# Mutating a minibinder against a Fusobacterium HAD hydrolase

The starting design is a helical minibinder of 85 residues that lays its second helix against a HAD hydrolase family protein from Fusobacterium. Nothing here was made or assayed, so all structures and binding effects are computed predictions.

Target sequence: MNKNFIVAIDFDGTITDEKNSRGYPFTGEVRKEAKEGIKKLKENGCKLILWTSRYDWAYKEALDICSEHNIEFDAYNRNLDKIKSSQKIYADFYIDDKSSIEEIDWEKIVNHILKLKYKKEKKYSK

Starting binder: MLKEAVERLERDAESPDKARRRMAYKIGFLLDLAGDPSLLRRHYRRRGKKGIREALEEIAGQKFQLTPEEERILNEIIDVMAEEL

Folding the sequences together gives this model.
């Protein structure tokens, strides 16, 4: 049924660097490592969901910024097609700086995700 | 309220000019946080157009550091707000 490896990704503080920004309401710079990590996840066949608390004007800005940096997702603040869930978006992994005890390390997170994806694929190959 | 200003922000959000779009998103968001124009109107009555900027900065919780282009765009939006306040 669901053979995809799905990664839900937050925007503020995760894709962007909010520690070195001009401050609220300005959006921080897109992290180079986030752009590279997202690209690597896509190249390895992950399905990506943008999962942000932004709404209305701020949400439009997040989409505009993603478009500017050629960061595309398979779904925006919703499940992939044919997947049902509660208000919690269904994903195999969630990337969010607020879920990290340490400063977000995109390279380590991506490598970990790809190991998990390999394990999932191996399980289903039997 | 501030109908003309919101309509201008909606148009600017569709502009091919990135700076204009980004400023529209920010001001639109700040106006939504304010909920109604009473804070803006009070500041305008006291200090005119400078008061409008000060009110926006109060809503944001900080002073804006803007490029010259961002300053110009903000001032155009403030001019529209002033006509309605």

The binder's second helix meets an acid-rich target helix, running from Trp57 to Glu68, and a target loop carrying Tyr24, Pro25 and Phe26. The binder's first helix reaches the target's Trp57, while a later binder loop follows the target's Arg22 to Phe26.

Each mutant is built on, and compared with, the best design so far, called the template. Mutations are always in the binder.

## 1. Gln65 to Gly

Gln65, in the binder's loop, hydrogen-bonds through its backbone to the target's Arg22. Is the predicted effect of glycine on affinity positive, negative or null?

Result: Null, so the template stays. Gly65 keeps the bond, which needs no side chain, although the binder's Gln62 loses its own bond to that arginine's backbone.

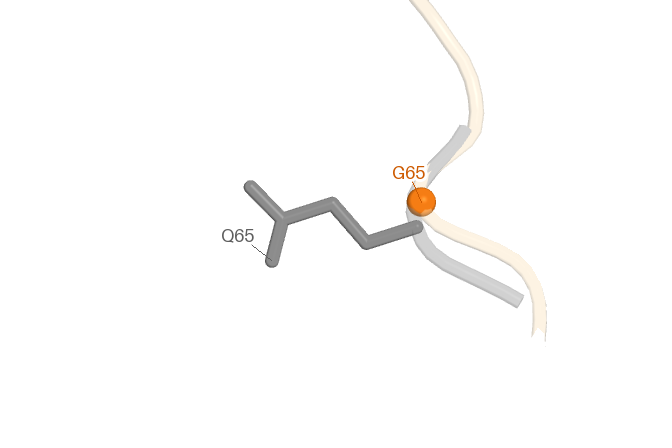
Gln65 to Gly, with no target residue near enough to draw; close-ups show old side chains in gray, new ones in orange and target residues in blue. Dashes in these pictures mark polar contacts in a single prediction; the description keeps to bonds found in a majority of the models.

## 2. Tyr25 to His and Leu30 to Gln

On the second helix, Tyr25 lies against the target's Lys60, Glu61 and Asp64, hydrogen-bonding to the last, and Leu30 touches the target's Pro25. Claim: this double mutant is a better predicted binder than the template. Agree or disagree?

Result: Disagree; it is predicted to bind far worse, and cannot be placed reliably on the target. Both mutations reduce hydrophobic surface, but neither can be blamed alone.

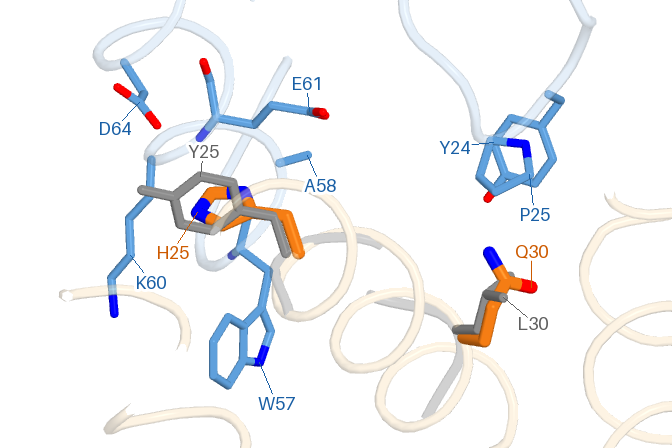
Tyr25 to His and Leu30 to Gln, laid onto the earlier design's pose, with target residues including Pro25, Lys60, Glu61 and Asp64.

## 3. Arg21 to Tyr

Arg21, also on the second helix, forms a salt bridge with the target's Asp64. Does a tyrosine mutant lose or gain predicted affinity?

Result: It loses a great deal, and no dependable binding arrangement emerges. Tyrosine can donate a hydrogen bond but has no positive charge, which the aspartate probably favors.

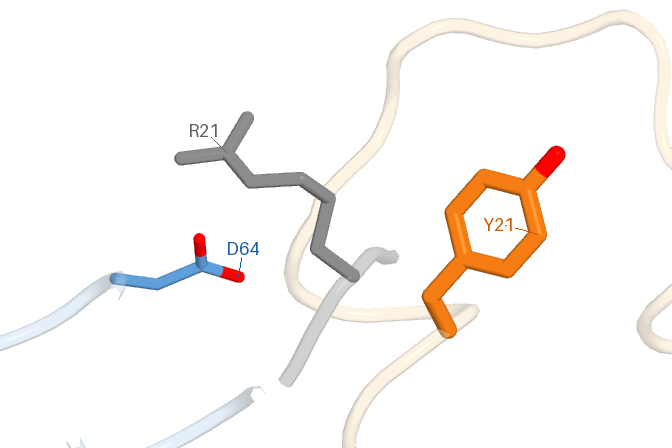
Arg21 to Tyr beside the target's Asp64.

## 4. Arg22 to Asn

The binder's Arg22 rests against the target's Glu61 and Ile65 and forms salt bridges with Asp64 and Glu68. With asparagine here, is the binder expected to hold on as well as before?

Result: No, it is predicted to hold on less well. Asn22 only grazes Asp64, apparently lacking the reach and charge to span the acids. The binder's Arg21 picks up Glu68, without making good the loss.

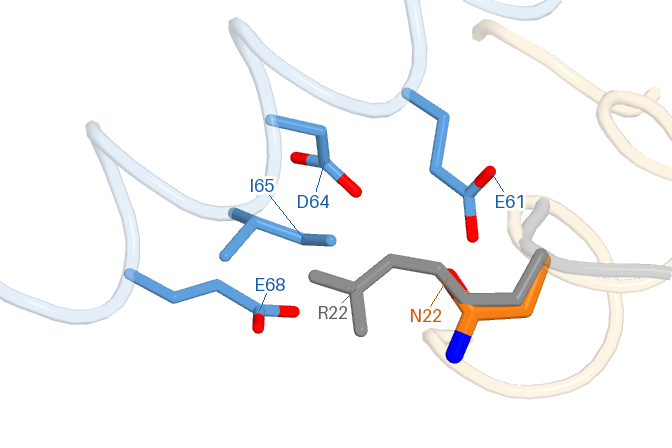
Arg22 to Asn with the target's Glu61, Asp64, Ile65 and Glu68.

## 5. Arg21 to Ala

Alanine cuts the binder's Arg21, the salt-bridge partner of the target's Asp64, back to a methyl group. Is this mutant predicted to bind worse?

Result: Yes, far worse, with its position on the target left uncertain. A small and a large neutral replacement both fare badly, suggesting that the lost salt bridge matters more than size.

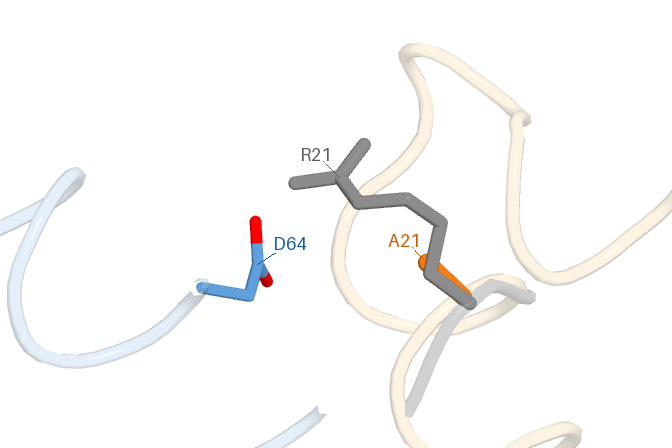
Arg21 to Ala beside the target's Asp64.

## 6. Arg22 to Trp

The binder's Arg22 links the target's Asp64 and Glu68 while covering Glu61 and Ile65. What does tryptophan do to predicted affinity?

Result: It reduces it. Trp22 leans on the target's Lys60 and Glu61 and hydrogen-bonds to Asp64, but the binder shifts. Its Lys18 moves from Glu68 toward Asp64, and its Leu9 and Glu10 leave the target's Trp57. Bulk seems a poor substitute for the salt bridges.

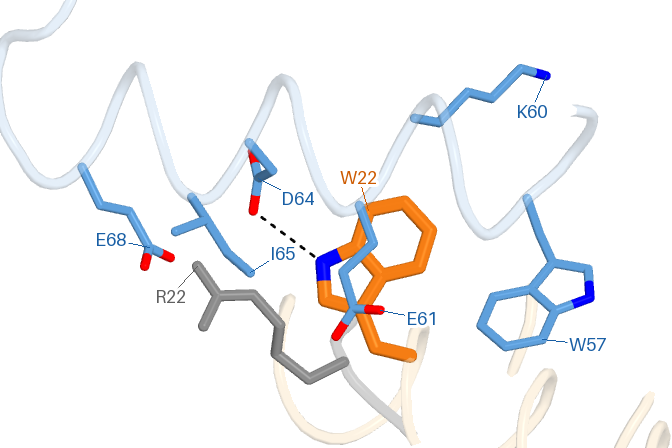
Arg22 to Trp with the target's Trp57, Lys60, Glu61, Asp64, Ile65 and Glu68.

## 7. Tyr25 to Asn and Leu33 to Met

The binder's Tyr25 covers the target's Lys60, Glu61 and Asp64, and its Leu33, farther along the helix, touches the target's Tyr24. Is the pair's predicted effect positive, negative or null?

Result: Strongly negative, with no trustworthy model of the complex. Small, polar asparagine may leave the target helix poorly covered, though the methionine could also contribute.

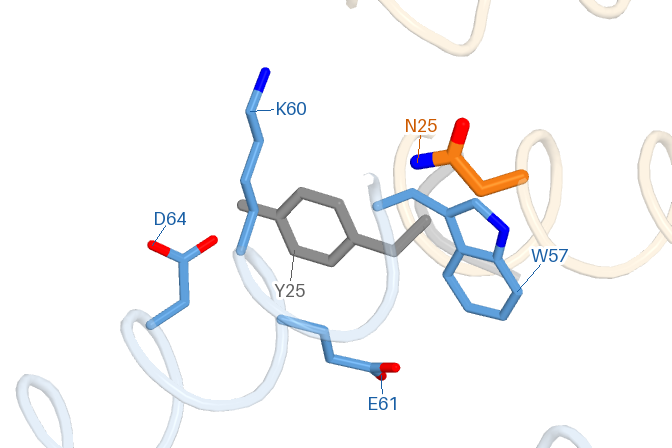
Tyr25 to Asn with the target's Trp57, Lys60, Glu61 and Asp64.

## 8. Glu10 to Ile

Glu10, on the first helix, lies against the target's Trp57. Claim: the isoleucine mutant is the better predicted binder. Agree or disagree?

Result: Agree, and it becomes the template. Ile10 keeps the contact, and a hydrocarbon probably suits the indole ring better than a carboxylate does. The binder's Phe29 now also touches Trp57 and its Asp32 hydrogen-bonds to it, while its Leu33 leaves the target's Tyr24.

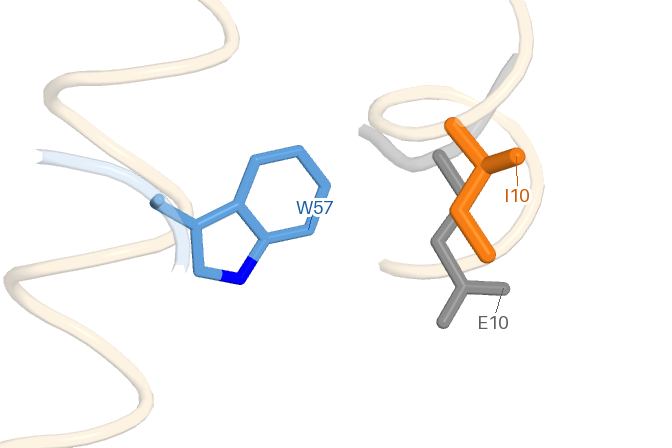
Glu10 to Ile beside the target's Trp57.

## 9. Arg22 to Lys

In the new template, the binder's Arg22 still meets the target's Glu61, Asp64, Ile65 and Glu68. Does a lysine mutant lose or gain predicted affinity?

Result: It loses heavily. Lys22 retains only the salt bridge to Glu68, and the binder's Phe29 and Asp32 let go of the target's Trp57. Charge alone appears insufficient, perhaps because arginine's broad guanidinium group can engage neighboring acids together.

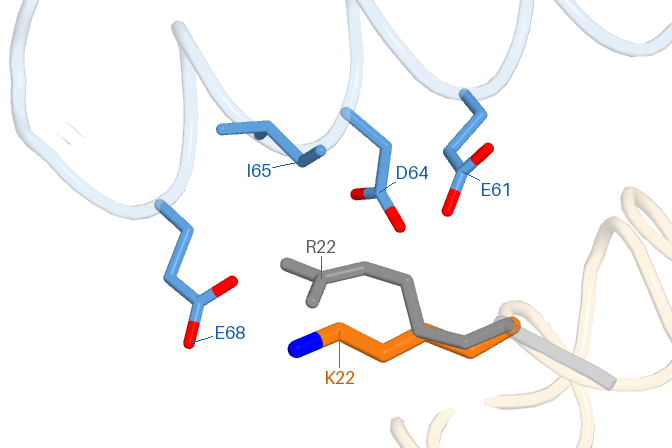
Arg22 to Lys with the target's Glu61, Asp64, Ile65 and Glu68.

## 10. Tyr25 to Leu

The binder's Tyr25 hydrogen-bonds to the target's Asp64 and rests on Lys60 and Glu61. Is a leucine mutant expected to hold on as well?

Result: Yes, about as well in the prediction, and the template stays. Leu25 gives up Asp64, keeps Lys60 and Glu61, and reaches the target's Trp57. The added hydrophobic contact plausibly offsets the missing hydrogen bond.

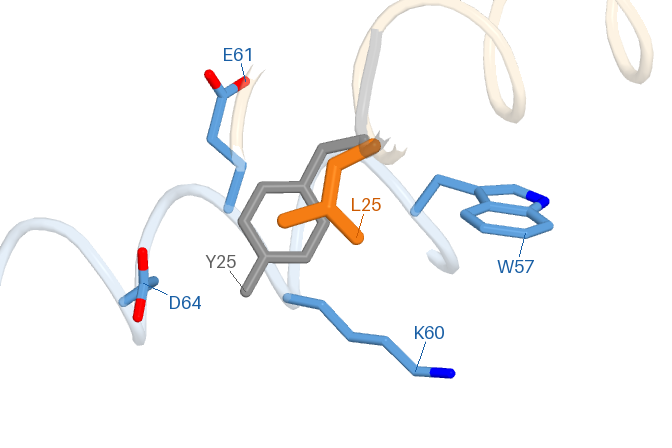
Tyr25 to Leu with the target's Trp57, Lys60, Glu61 and Asp64.

## 11. Tyr25 to Leu and Lys26 to Arg

Tyr25 sits on the target's Lys60, Glu61 and Asp64. Its neighbor Lys26 touches the target's Pro25 and Phe26 and forms a salt bridge with Glu61. Is the double mutant predicted to bind worse?

Result: No, better, and both mutations enter the template. Leu25 again reaches Trp57. Arg26 keeps Phe26 and the Glu61 bridge, despite approaching the target's similarly charged Arg22. The backbone of the binder's Gly28 now bonds to Trp57 in place of Asp32. Since leucine alone made little difference, arginine likely supplies the gain, at least alongside leucine.

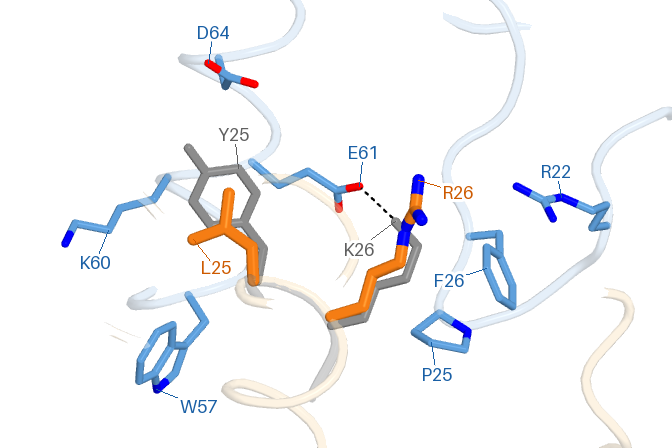
Tyr25 to Leu and Lys26 to Arg with the target's Arg22, Pro25, Phe26, Trp57, Lys60, Glu61 and Asp64.

## 12. Gly28 to Trp

Gly28, on the second helix, makes that backbone hydrogen bond to the target's Trp57. What does tryptophan here do to predicted affinity?

Result: It reduces it sharply, and the binder finds no convincing seat. There is probably no room for a large ring where the helix passes so close to Trp57.

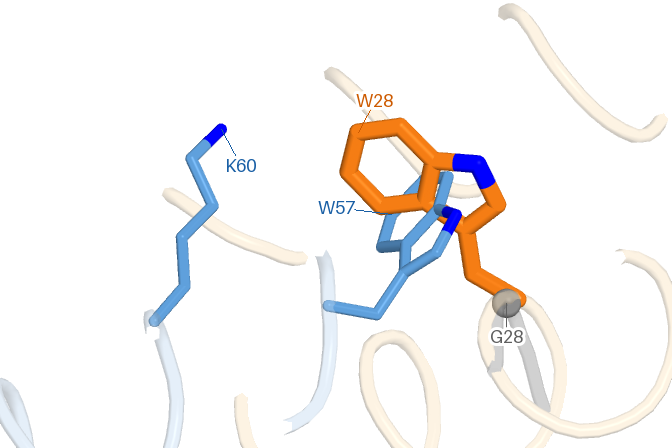
Gly28 to Trp, laid onto the earlier design's pose, with the target's Trp57 and Lys60.

## 13. Leu9 to Phe and Leu25 to Gln

Leu9 on the first helix and Leu25 on the second both touch the target's Trp57, and Leu25 also meets Lys60 and Glu61. Is the pair's predicted effect positive, negative or null?

Result: Very negative, and the modelled placement is unreliable. Phenylalanine may crowd Trp57, or glutamine may be too polar. Every mutant with histidine, asparagine or glutamine at position 25 fares badly, but each carries a second mutation.

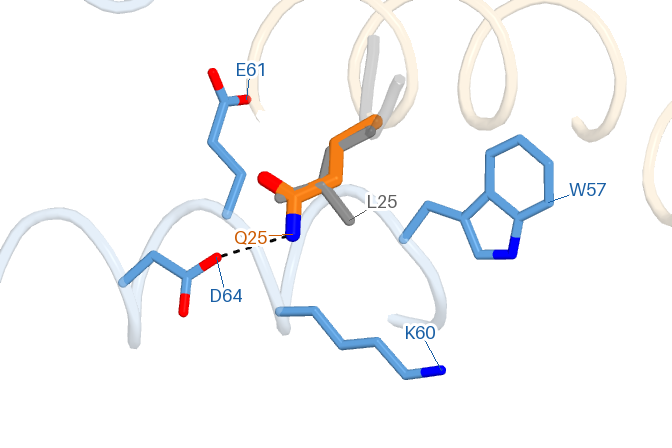
Leu25 to Gln with the target's Trp57, Lys60, Glu61 and Asp64.

## 14. Ala19 to Val

Ala19, on the second helix, has no lasting contact with the target. Claim: the valine mutant is the better predicted binder. Agree or disagree?

Result: Agree, and it becomes the template. Val19 makes no lasting contact either, and the binder's Ala60 leaves the target's Tyr24. The contacts do not explain the gain.

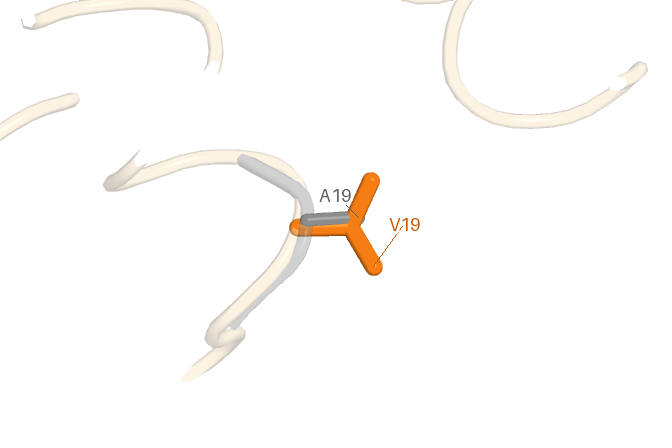
Ala19 to Val, with no target residue near enough to draw.

## 15. Lys18 to Glu

Lys18, early in the second helix, rests against the target's Glu68 and forms a salt bridge with it. Does a glutamate mutant lose or gain predicted affinity?

Result: It loses a great deal. Glu18 puts a negative charge beside Glu68, where repulsion is likely. The binder's Arg22 also loses its bridge to Glu68 and its bond to the Asp64 backbone, although Arg21 takes up Glu68.

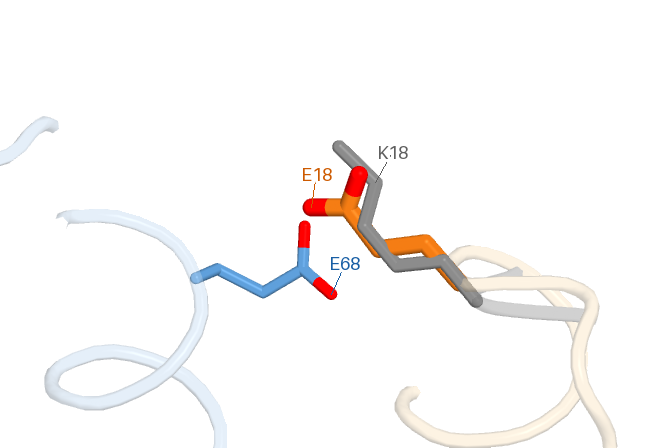
Lys18 to Glu beside the target's Glu68.

## 16. Gly28 to Val

The binder's Gly28 bonds through its backbone to the target's Trp57. Is a valine mutant expected to hold on as well?

Result: No, it is predicted to hold on far less well. Val28 touches Trp57, but the hydrogen bond disappears and the binder's Leu9 loses the ring. Even this modest side chain seems to obstruct the close approach glycine allows.

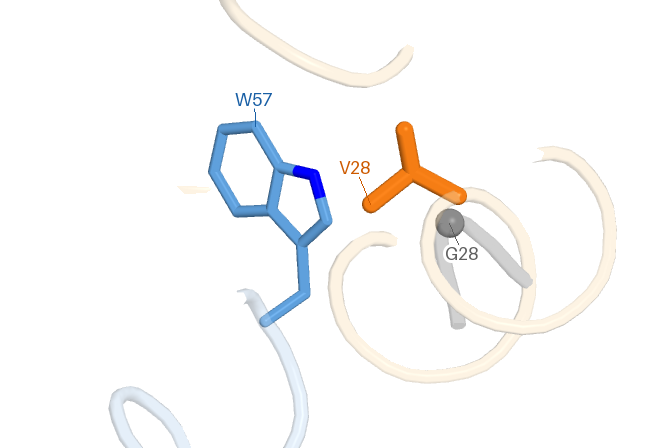
Gly28 to Val beside the target's Trp57.

## 17. Leu25 to Tyr

The binder's Leu25 touches the target's Trp57, Lys60 and Glu61. Is restoring the original tyrosine predicted to weaken binding?

Result: Yes. Tyr25 keeps those partners and regains the Asp64 hydrogen bond, but the binder's Gly28 and Phe29 lose Trp57. Leucine and tyrosine were about equal earlier, so the preference seems to depend on context, with the larger ring now disturbing the fit around Trp57.

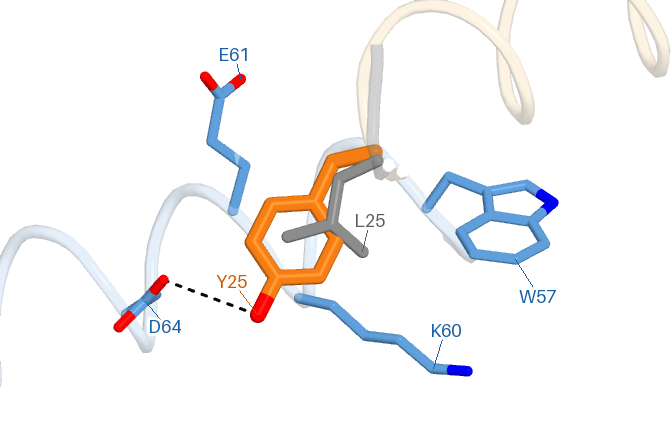
Leu25 to Tyr with the target's Trp57, Lys60, Glu61 and Asp64.

## 18. Gln62 to Asn

Gln62, in the binder's loop, hydrogen-bonds to the backbone of the target's Arg22, Gly23 and Tyr24 and lies against Gly23. What does asparagine do to predicted affinity?

Result: It raises it, giving a new template. Asn62 keeps all those contacts, while the binder's Ala60 meets the target's Tyr24, its Phe64 meets Pro25, and its Arg21 settles against Asp64. The shorter amide may draw the loops closer together.

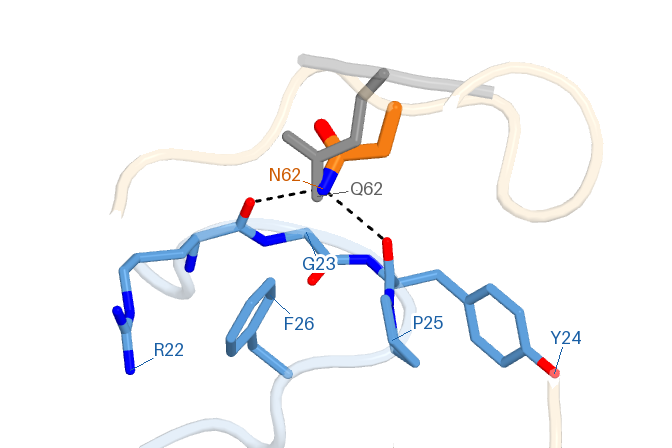
Gln62 to Asn with the target's Arg22, Gly23, Tyr24, Pro25 and Phe26.

## 19. Arg26 to Phe

The binder's Arg26 touches the target's Pro25 and Phe26, forms a salt bridge with Glu61 and lies near the target's positive Arg22. Is phenylalanine's predicted effect positive, negative or null?

Result: Strongly negative. The new ring keeps the Pro25 and Phe26 contacts and removes the like-charge pairing, but the Glu61 bridge goes, as does the bond from the binder's Gly28 to Trp57. The salt bridge apparently outweighs any repulsion.

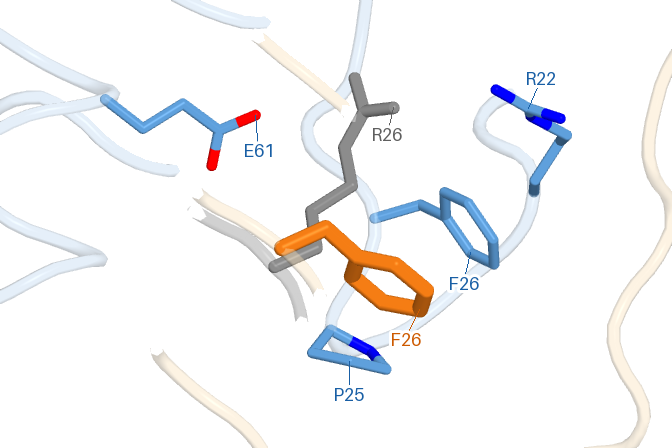
Arg26 to Phe with the target's Arg22, Pro25, Phe26 and Glu61.

## What does this target want from a binder?

The best design is mutant 18, carrying Glu10 to Ile, Ala19 to Val, Tyr25 to Leu, Lys26 to Arg and Gln62 to Asn. It is predicted to bind far better than the start, with a confidently modelled interface.

Final binder: MLKEAVERLIRDAESPDKVRRRMALRIGFLLDLAGDPSLLRRHYRRRGKKGIREALEEIAGNKFQLTPEEERILNEIIDVMAEEL

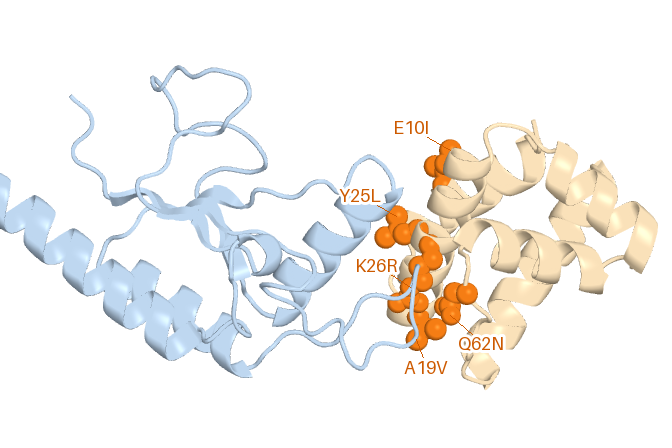
The final complex, with the target pale blue, the binder pale orange and side chains that differ from the start as orange spheres.

Along the target's Glu61, Asp64 and Glu68, the predictions favor positive side chains: the binder's Lys18, Arg21, Arg22 and Arg26. Every neutral or acidic replacement tried there is unfavorable, and at position 22 even lysine falls short.

Around the target's Trp57, they favor a close hydrophobic fit from the binder's Leu9, Ile10, Leu25 and Phe29, with glycine at position 28 leaving room for the ring.

At the target's loop from Arg22 to Phe26, they favor a short amide, the binder's Asn62, bonding to the backbone amid nonpolar contacts. The binder's Gln65 side chain appears dispensable, while Val19 helps for reasons the contacts leave open.

The predictions argue against an acid facing the target's Glu68, trading salt bridges for aromatic bulk, adding bulk at binder position 28 and, less certainly, putting smaller polar residues at binder position 25.